Q: What is the starting design, and how does it sit on its target?

A: It is a nanobody against a T9SS C-terminal target domain-containing protein from Ignavibacteria.

Target: MQFEFALEQNYPNPFNPVTTINFTLPNVGTTHELSQQAKLTVYNLLGQEVRTLVNEAKPAGSYQIQFDASDLPSGIYFYSLTYGNHIQTRKLALLK

Starting nanobody: QVQLVESGGRLVQTGGSLRLSCAASGDTFSVDVYGWFRQAPGKEREFVAAIDGDDGRAYYADSVAGRFTISRDNAKNTVALQMNSLKPEDTAIYYCAAFIPERWGKFQIYWGQGTQVTVSS

A model of the two together, with the target as the first chain:
Amino acid sequence: MQFEFALEQNYPNPFNPVTTINFTLPNVGTTHELSQQAKLTVYNLLGQEVRTLVNEAKPAGSYQIQFDASDLPSGIYFYSLTYGNHIQTRKLALLK
Amino acid sequence: QVQLVESGGRLVQTGGSLRLSCAASGDTFSVDVYGWFRQAPGKEREFVAAIDGDDGRAYYADSVAGRFTISRDNAKNTVALQMNSLKPEDTAIYYCAAFIPERWGKFQIYWGQGTQVTVSS
């Protein structure tokens, strides 16, 4: 199966205090069994990492994770996905 | 490129009010979030308030919620921070910031020069 790199908008957004992030990692070479490091990180508005949600080798595919922000204050955050040369960042809003 | 200029910082008494203004110029249509931050002597810069450029929703640090209000003024590329019920612990240099998405998925942060707020007992 062919996968394209995509970082979806979290749902729900705004959220309190749990949201779901879906993302898709593309094929590496000609087979989806090959893996590269996937990193999904949440940053505050000062650019500081407040959470690492994913930091491991992953093959191509579709993934879903939950982000529990119960220990974070209300506000706007950025979440960024990297995989090889691919990068995408989106904003999310925590409303407690 | 966005340029930000803060104004309105001054000395006020405890319990007083003060309005800060931030004039934005340049590529302001690309700004995704405007924010106010502050830095007291010997402390790290901390978040105060933010306004989402898309939906206009405002967010506040717990320490200022209910006392401060961030707003955009009549689409004149101005962001304001109305500060009520000021306390000595609000004493700091206040910075305006603008967050612009970059082509490769990162955000660029632009800062103003800061404006000093001093709250005396």

All structures and outcomes here are computed, not measured. Numbering is sequential along each chain, rather than by an antibody scheme.

The nanobody's Asp32 (CDR1), Asp52 and Asp54 (CDR2) form salt bridges with target Lys91. Framework residues cover target Leu45 and Leu46, while CDR3 lies against target Phe78, Ile87 and Thr89.

Q: What does Ala50Ser+Arg57Tyr do? In CDR2, Ala50 grazes target Leu45 and Ile76, and Arg57 rests on target Pro14 and Leu95.

A: The variant is expected to be a weaker binder. Tyr57 keeps only Leu95, and Ser50 puts a hydroxyl near hydrophobic side chains. Either mutation could be responsible.

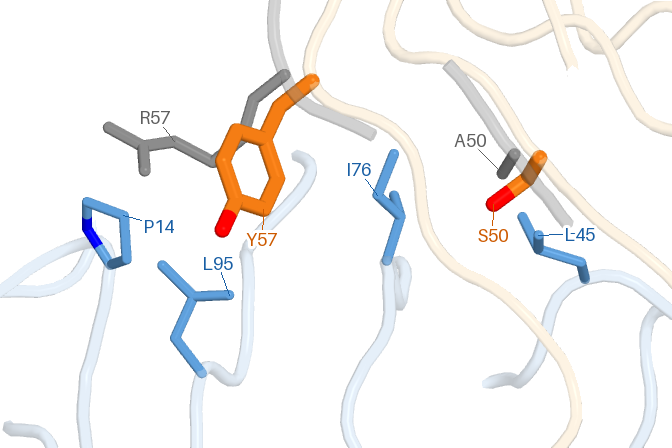
Ala50Ser+Arg57Tyr near target Pro14, Leu45, Ile76 and Leu95, with old side chains gray, new ones orange and target residues blue. In every panel, a dashed line is a polar contact in that particular model; the text counts only contacts that most of the models share.

Q: And Ile100Val, at a CDR3 position with no steady target contact?

A: It is predicted to be harmless but no help, and is left out. Valine makes no lasting contact either.

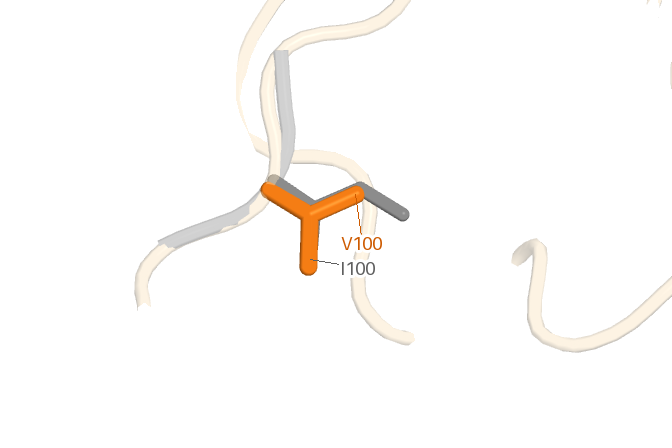
Ile100Val, with no target residue close enough to draw.

Q: Gly105 in CDR3 hydrogen-bonds through its backbone to target Thr89. What about Gly105Arg?

A: The modelled interaction is about unchanged, so glycine stays. Arg105 only brushes target Ile87 and Thr89, but a new hydrogen bond from nanobody Lys106 to target Tyr43 may compensate.

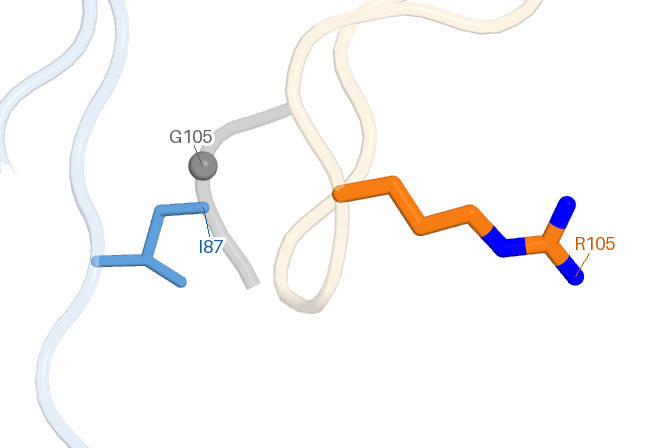
Gly105Arg near target Ile87, with the old binder overlaid on the new pose.

Q: How does Val33Asp+Lys106Phe fare? Val33 in CDR1 touches target Ile76, and Lys106 in CDR3 touches target Ile87.

A: It underperforms badly in silico. Phe106 keeps Ile87 and Asp33 pairs with target Lys91, but nanobody Asp32 loses its backbone bond to that lysine. Another acid may disturb this crowded spot, though the mutations' effects cannot be separated.

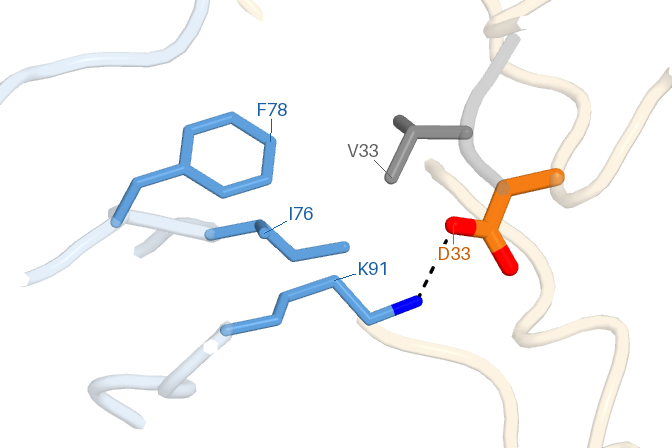
Val33Asp beside target Ile76, Phe78 and Lys91.

Q: Ile109 in CDR3 skims target Leu45 and Leu46. What happens with Ile109Gln?

A: The modelled interaction gets stronger, making this the best design so far. Gln109 lies against Leu46 and hydrogen-bonds to its backbone, which isoleucine's side chain cannot do. That may help seat the target loop.

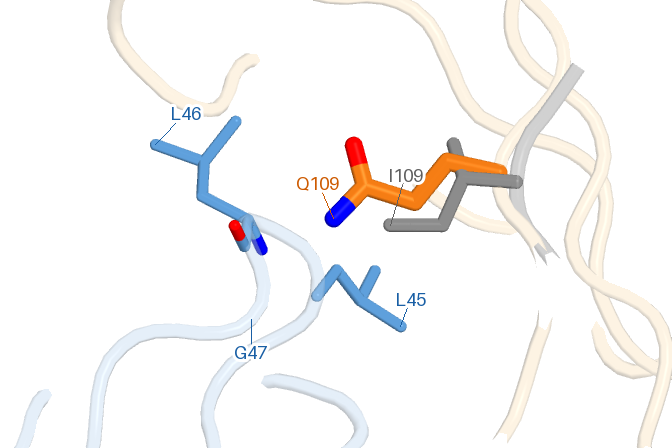
Ile109Gln beside target Leu45, Leu46 and Gly47.

Q: What about adding Asp32Asn+Phe99Thr? Asp32 holds target Lys91, and Phe99 in CDR3 covers target Leu45 and Phe78.

A: The pair is predicted to be harmful. Asn32 hydrogen-bonds to Lys91 without a salt bridge, and the smaller Thr99 loses Leu45. Lost charge or lost hydrophobic cover could explain it.

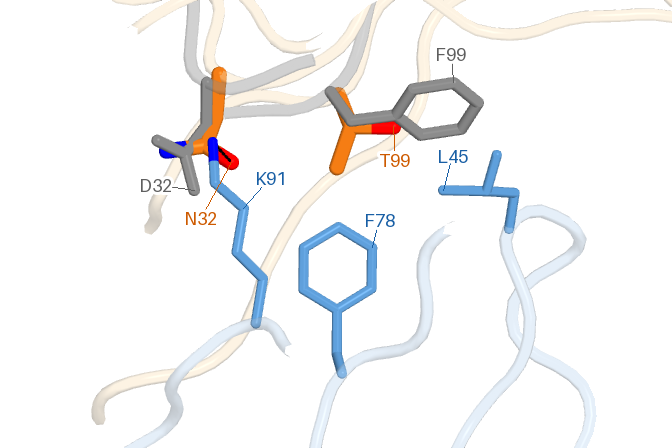
Asp32Asn+Phe99Thr near target Leu45, Phe78 and Lys91.

Q: And Lys106Gly+Phe107Trp in CDR3? Lys106 now grazes target Tyr43 and Thr89, while Phe107 meets target Leu45, Gly47 and Phe78.

A: This variant outperforms in silico and becomes the best design so far, retaining Gln109. Trp107 touches Tyr43, Gly47 and Phe78, while Gly106 only brushes Thr89. The broader ring may suit this aromatic patch, or glycine may let the loop settle.

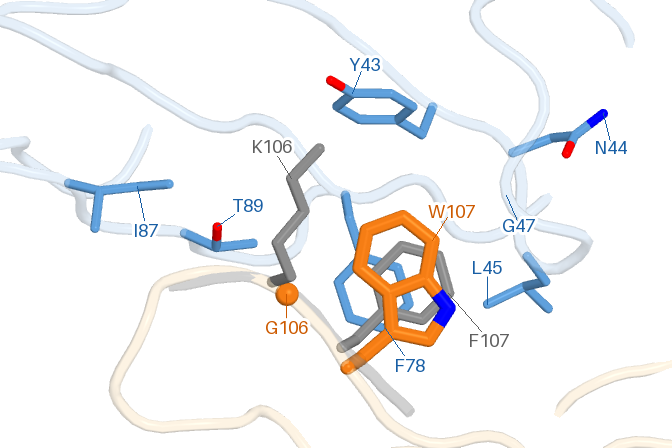
Lys106Gly+Phe107Trp near target Tyr43, Gly47, Phe78 and Thr89.

Q: In CDR2, Asp54 pairs with target Lys91, and Tyr59 lies across target Gly75, Ile76, Ala93 and Leu95. What does Asp54Leu+Tyr59Phe do?

A: It is expected to be a weaker binder. Phe59 keeps those neighbors, whereas Leu54 has no steady contact. The missing salt bridge is the likelier cause, though the tyrosine hydroxyl goes too.

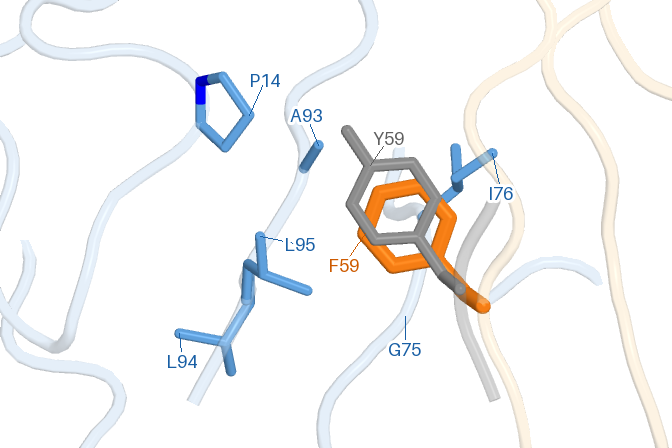
Tyr59Phe against target Gly75, Ile76, Ala93 and Leu95.

Q: Asp52 also pairs with target Lys91. What about Asp52Trp?

A: The modelled interaction gets much weaker. Trp52 presses on target Ile76 and Lys91 but cannot form a salt bridge, and nanobody Asp54 loses its own, along with Asp32's backbone bond. The bulky ring probably disrupts the whole acidic cluster.

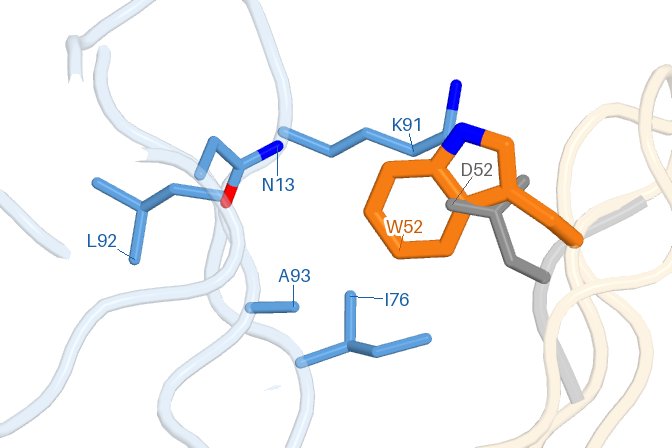
Asp52Trp near target Ile76, Lys91 and Ala93.

Q: How does Val33Ala+Phe99His fare? Val33 now touches target Leu45 and Ile76, and Phe99 touches target Leu45 and Phe78.

A: It underperforms in silico. Ala33 keeps only Ile76, and nanobody Asp32 loses its salt bridge. His99 retains both neighbors, but its polar ring may suit them less well.

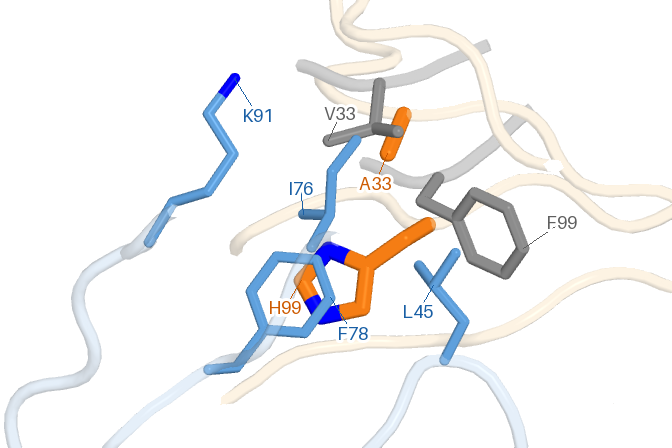
Val33Ala+Phe99His near target Leu45, Ile76, Phe78 and Lys91.

Q: What does Trp107Ser do to the residue spanning target Tyr43, Gly47 and Phe78?

A: It is predicted to be harmful. Ser107 keeps Phe78 and hydrogen-bonds to the backbone of target Leu45, but nanobody Gly105 loses its bond to target Thr89. New contacts elsewhere in CDR3 apparently cannot replace the large ring.

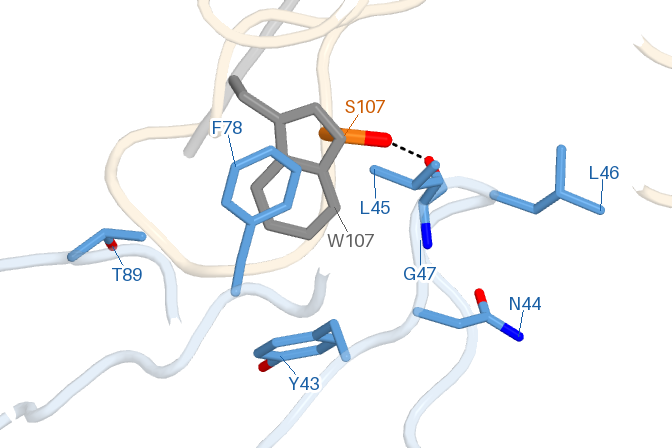
Trp107Ser near target Tyr43, Leu45, Gly47 and Phe78.

Q: Arg57 now rests on target Pro14. And Arg57Gly?

A: It performs about equally in silico and is not adopted. Gly57 makes no steady contact, so the arginine seems dispensable. The earlier Ala50Ser+Arg57Tyr penalty may therefore come from the residues introduced.

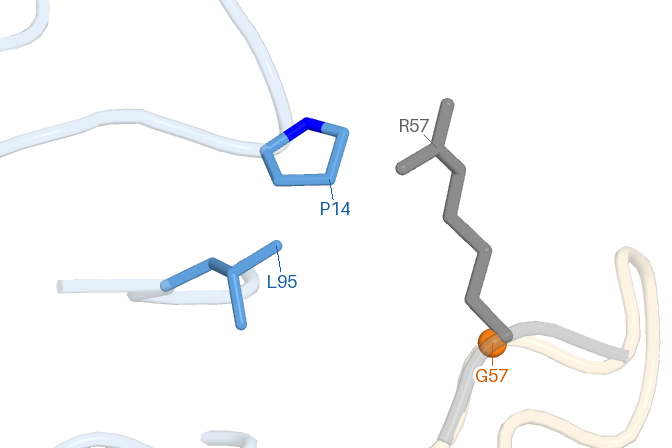
Arg57Gly near target Pro14 and Leu95.

Q: What about Val33Ile+Asp52Tyr, changing the valine on target Leu45 and Ile76 and an aspartate on target Lys91?

A: This is expected to be a much weaker binder. Both new residues touch Ile76 and Lys91, yet the salt bridges from nanobody positions 52 and 54 vanish. The resemblance to Asp52Trp points to the tyrosine, though Ile33 may contribute.

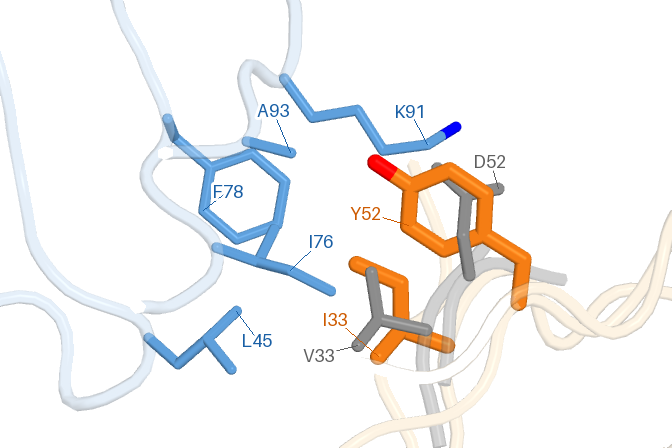
Val33Ile+Asp52Tyr near target Ile76, Phe78 and Lys91.

Q: Pro101 in CDR3 has no steady target contact. What does Pro101Ile do?

A: It is predicted to be very helpful, and joins Gly106, Trp107 and Gln109 in the best design so far. Ile101 nestles against target Phe78, Thr89, Arg90 and Lys91, probably covering surface that proline left unused. The gain comes despite losing the nanobody's Asp32 salt bridge and Gln109 hydrogen bond.

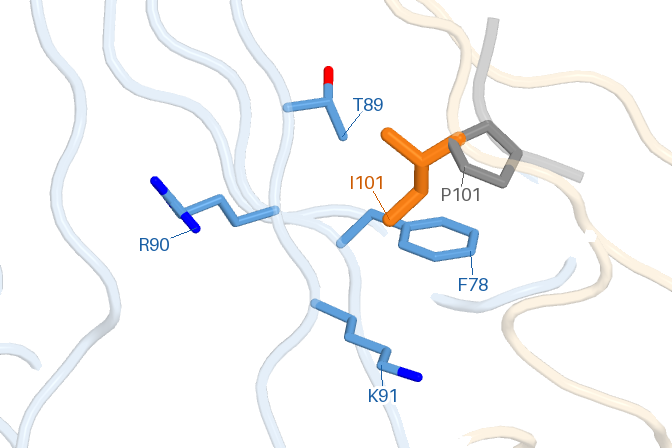
Pro101Ile against target Phe78, Thr89, Arg90 and Lys91.

Q: And Asp32Glu+Phe99Glu? Asp32 retains a backbone bond to target Lys91, and Phe99 still covers target Leu45 and Phe78.

A: The modelled interaction gets weaker. Glu32 restores a salt bridge to Lys91, but Glu99 sets a charge against Leu45 and Phe78. That plausibly costs more, although neither mutation is tested alone.

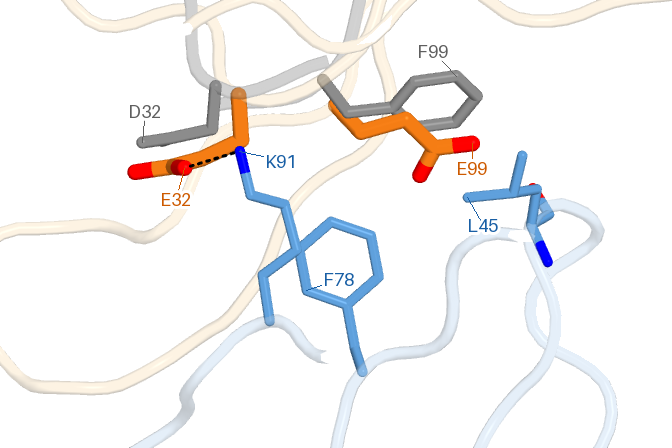
Asp32Glu+Phe99Glu near target Leu45, Phe78 and Lys91.

Q: Val33 now reaches target Leu45, Ile76 and Phe78. How does Val33Ala fare alone?

A: It is predicted to be neutral, and valine stays. Ala33 keeps only Ile76, while nanobody Trp107 picks up Leu45, perhaps compensating. This casts suspicion on His99 in the earlier pair, though that design lacked Ile101.

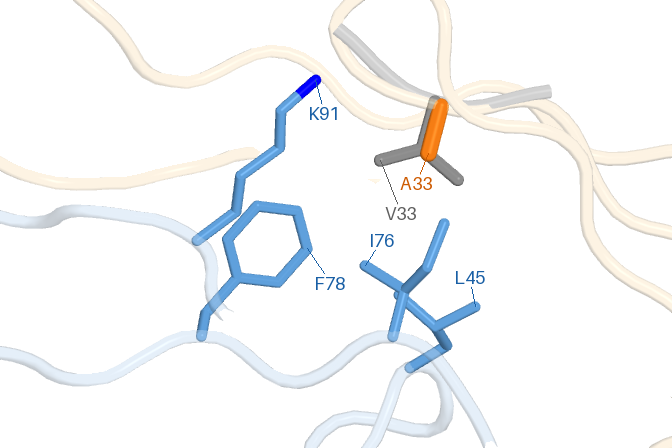
Val33Ala near target Leu45, Ile76 and Phe78.

Q: What about Ile101Val, at the position touching target Phe78, Thr89, Arg90 and Lys91?

A: The modelled interaction holds roughly level, so isoleucine remains. Val101 keeps only Phe78 and Thr89, suggesting that these are the contacts that count.

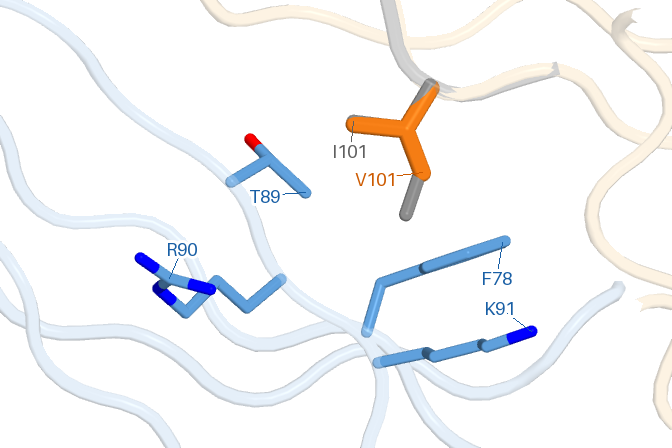
Ile101Val near target Phe78, Thr89, Arg90 and Lys91.

Q: Which design is best overall?

A: The one carrying Pro101Ile+Lys106Gly+Phe107Trp+Ile109Gln, all in CDR3. It is expected to be a much stronger binder than the start, and its interface is predicted with confidence.

Final nanobody: QVQLVESGGRLVQTGGSLRLSCAASGDTFSVDVYGWFRQAPGKEREFVAAIDGDDGRAYYADSVAGRFTISRDNAKNTVALQMNSLKPEDTAIYYCAAFIIERWGGWQQYWGQGTQVTVSS

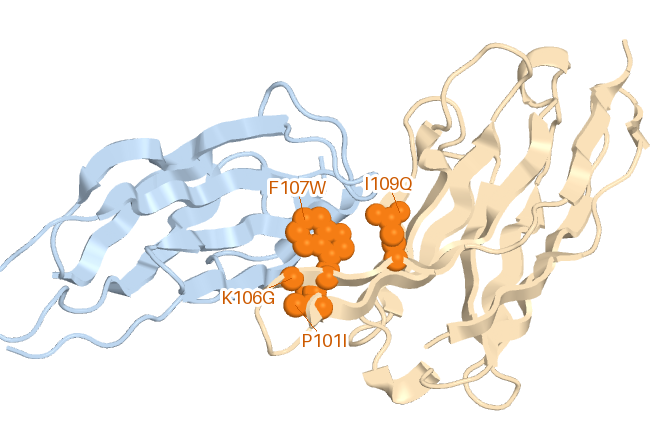
The final complex, with the target pale blue, the nanobody pale orange and changed side chains as orange spheres.

Q: What does this target want from a binder?

A: The predictions favor acids around target Lys91 and hydrophobic cover over target Phe78 and its neighbors. On the nanobody, that means Asp52 and probably Asp54, a branched hydrophobic residue such as isoleucine or valine at 101, a large aromatic at 107, and probably phenylalanine at 99. Glutamine is favored over isoleucine at 109, though its hydrogen bond does not persist.

The nanobody's Tyr59 covers the target's Ile76 and Leu95 patch, and its framework Phe37, Arg45 and Trp111 surround target Leu46, although their individual importance is untested. Positions 57, 100 and 105 tolerate some change, and 33 can shrink to alanine.

The predictions argue against bulky aromatics at 52 and a small polar residue at 107. Less certainly, since these come only in pairs, they also disfavor an acid at 33 and polar or charged residues at 99.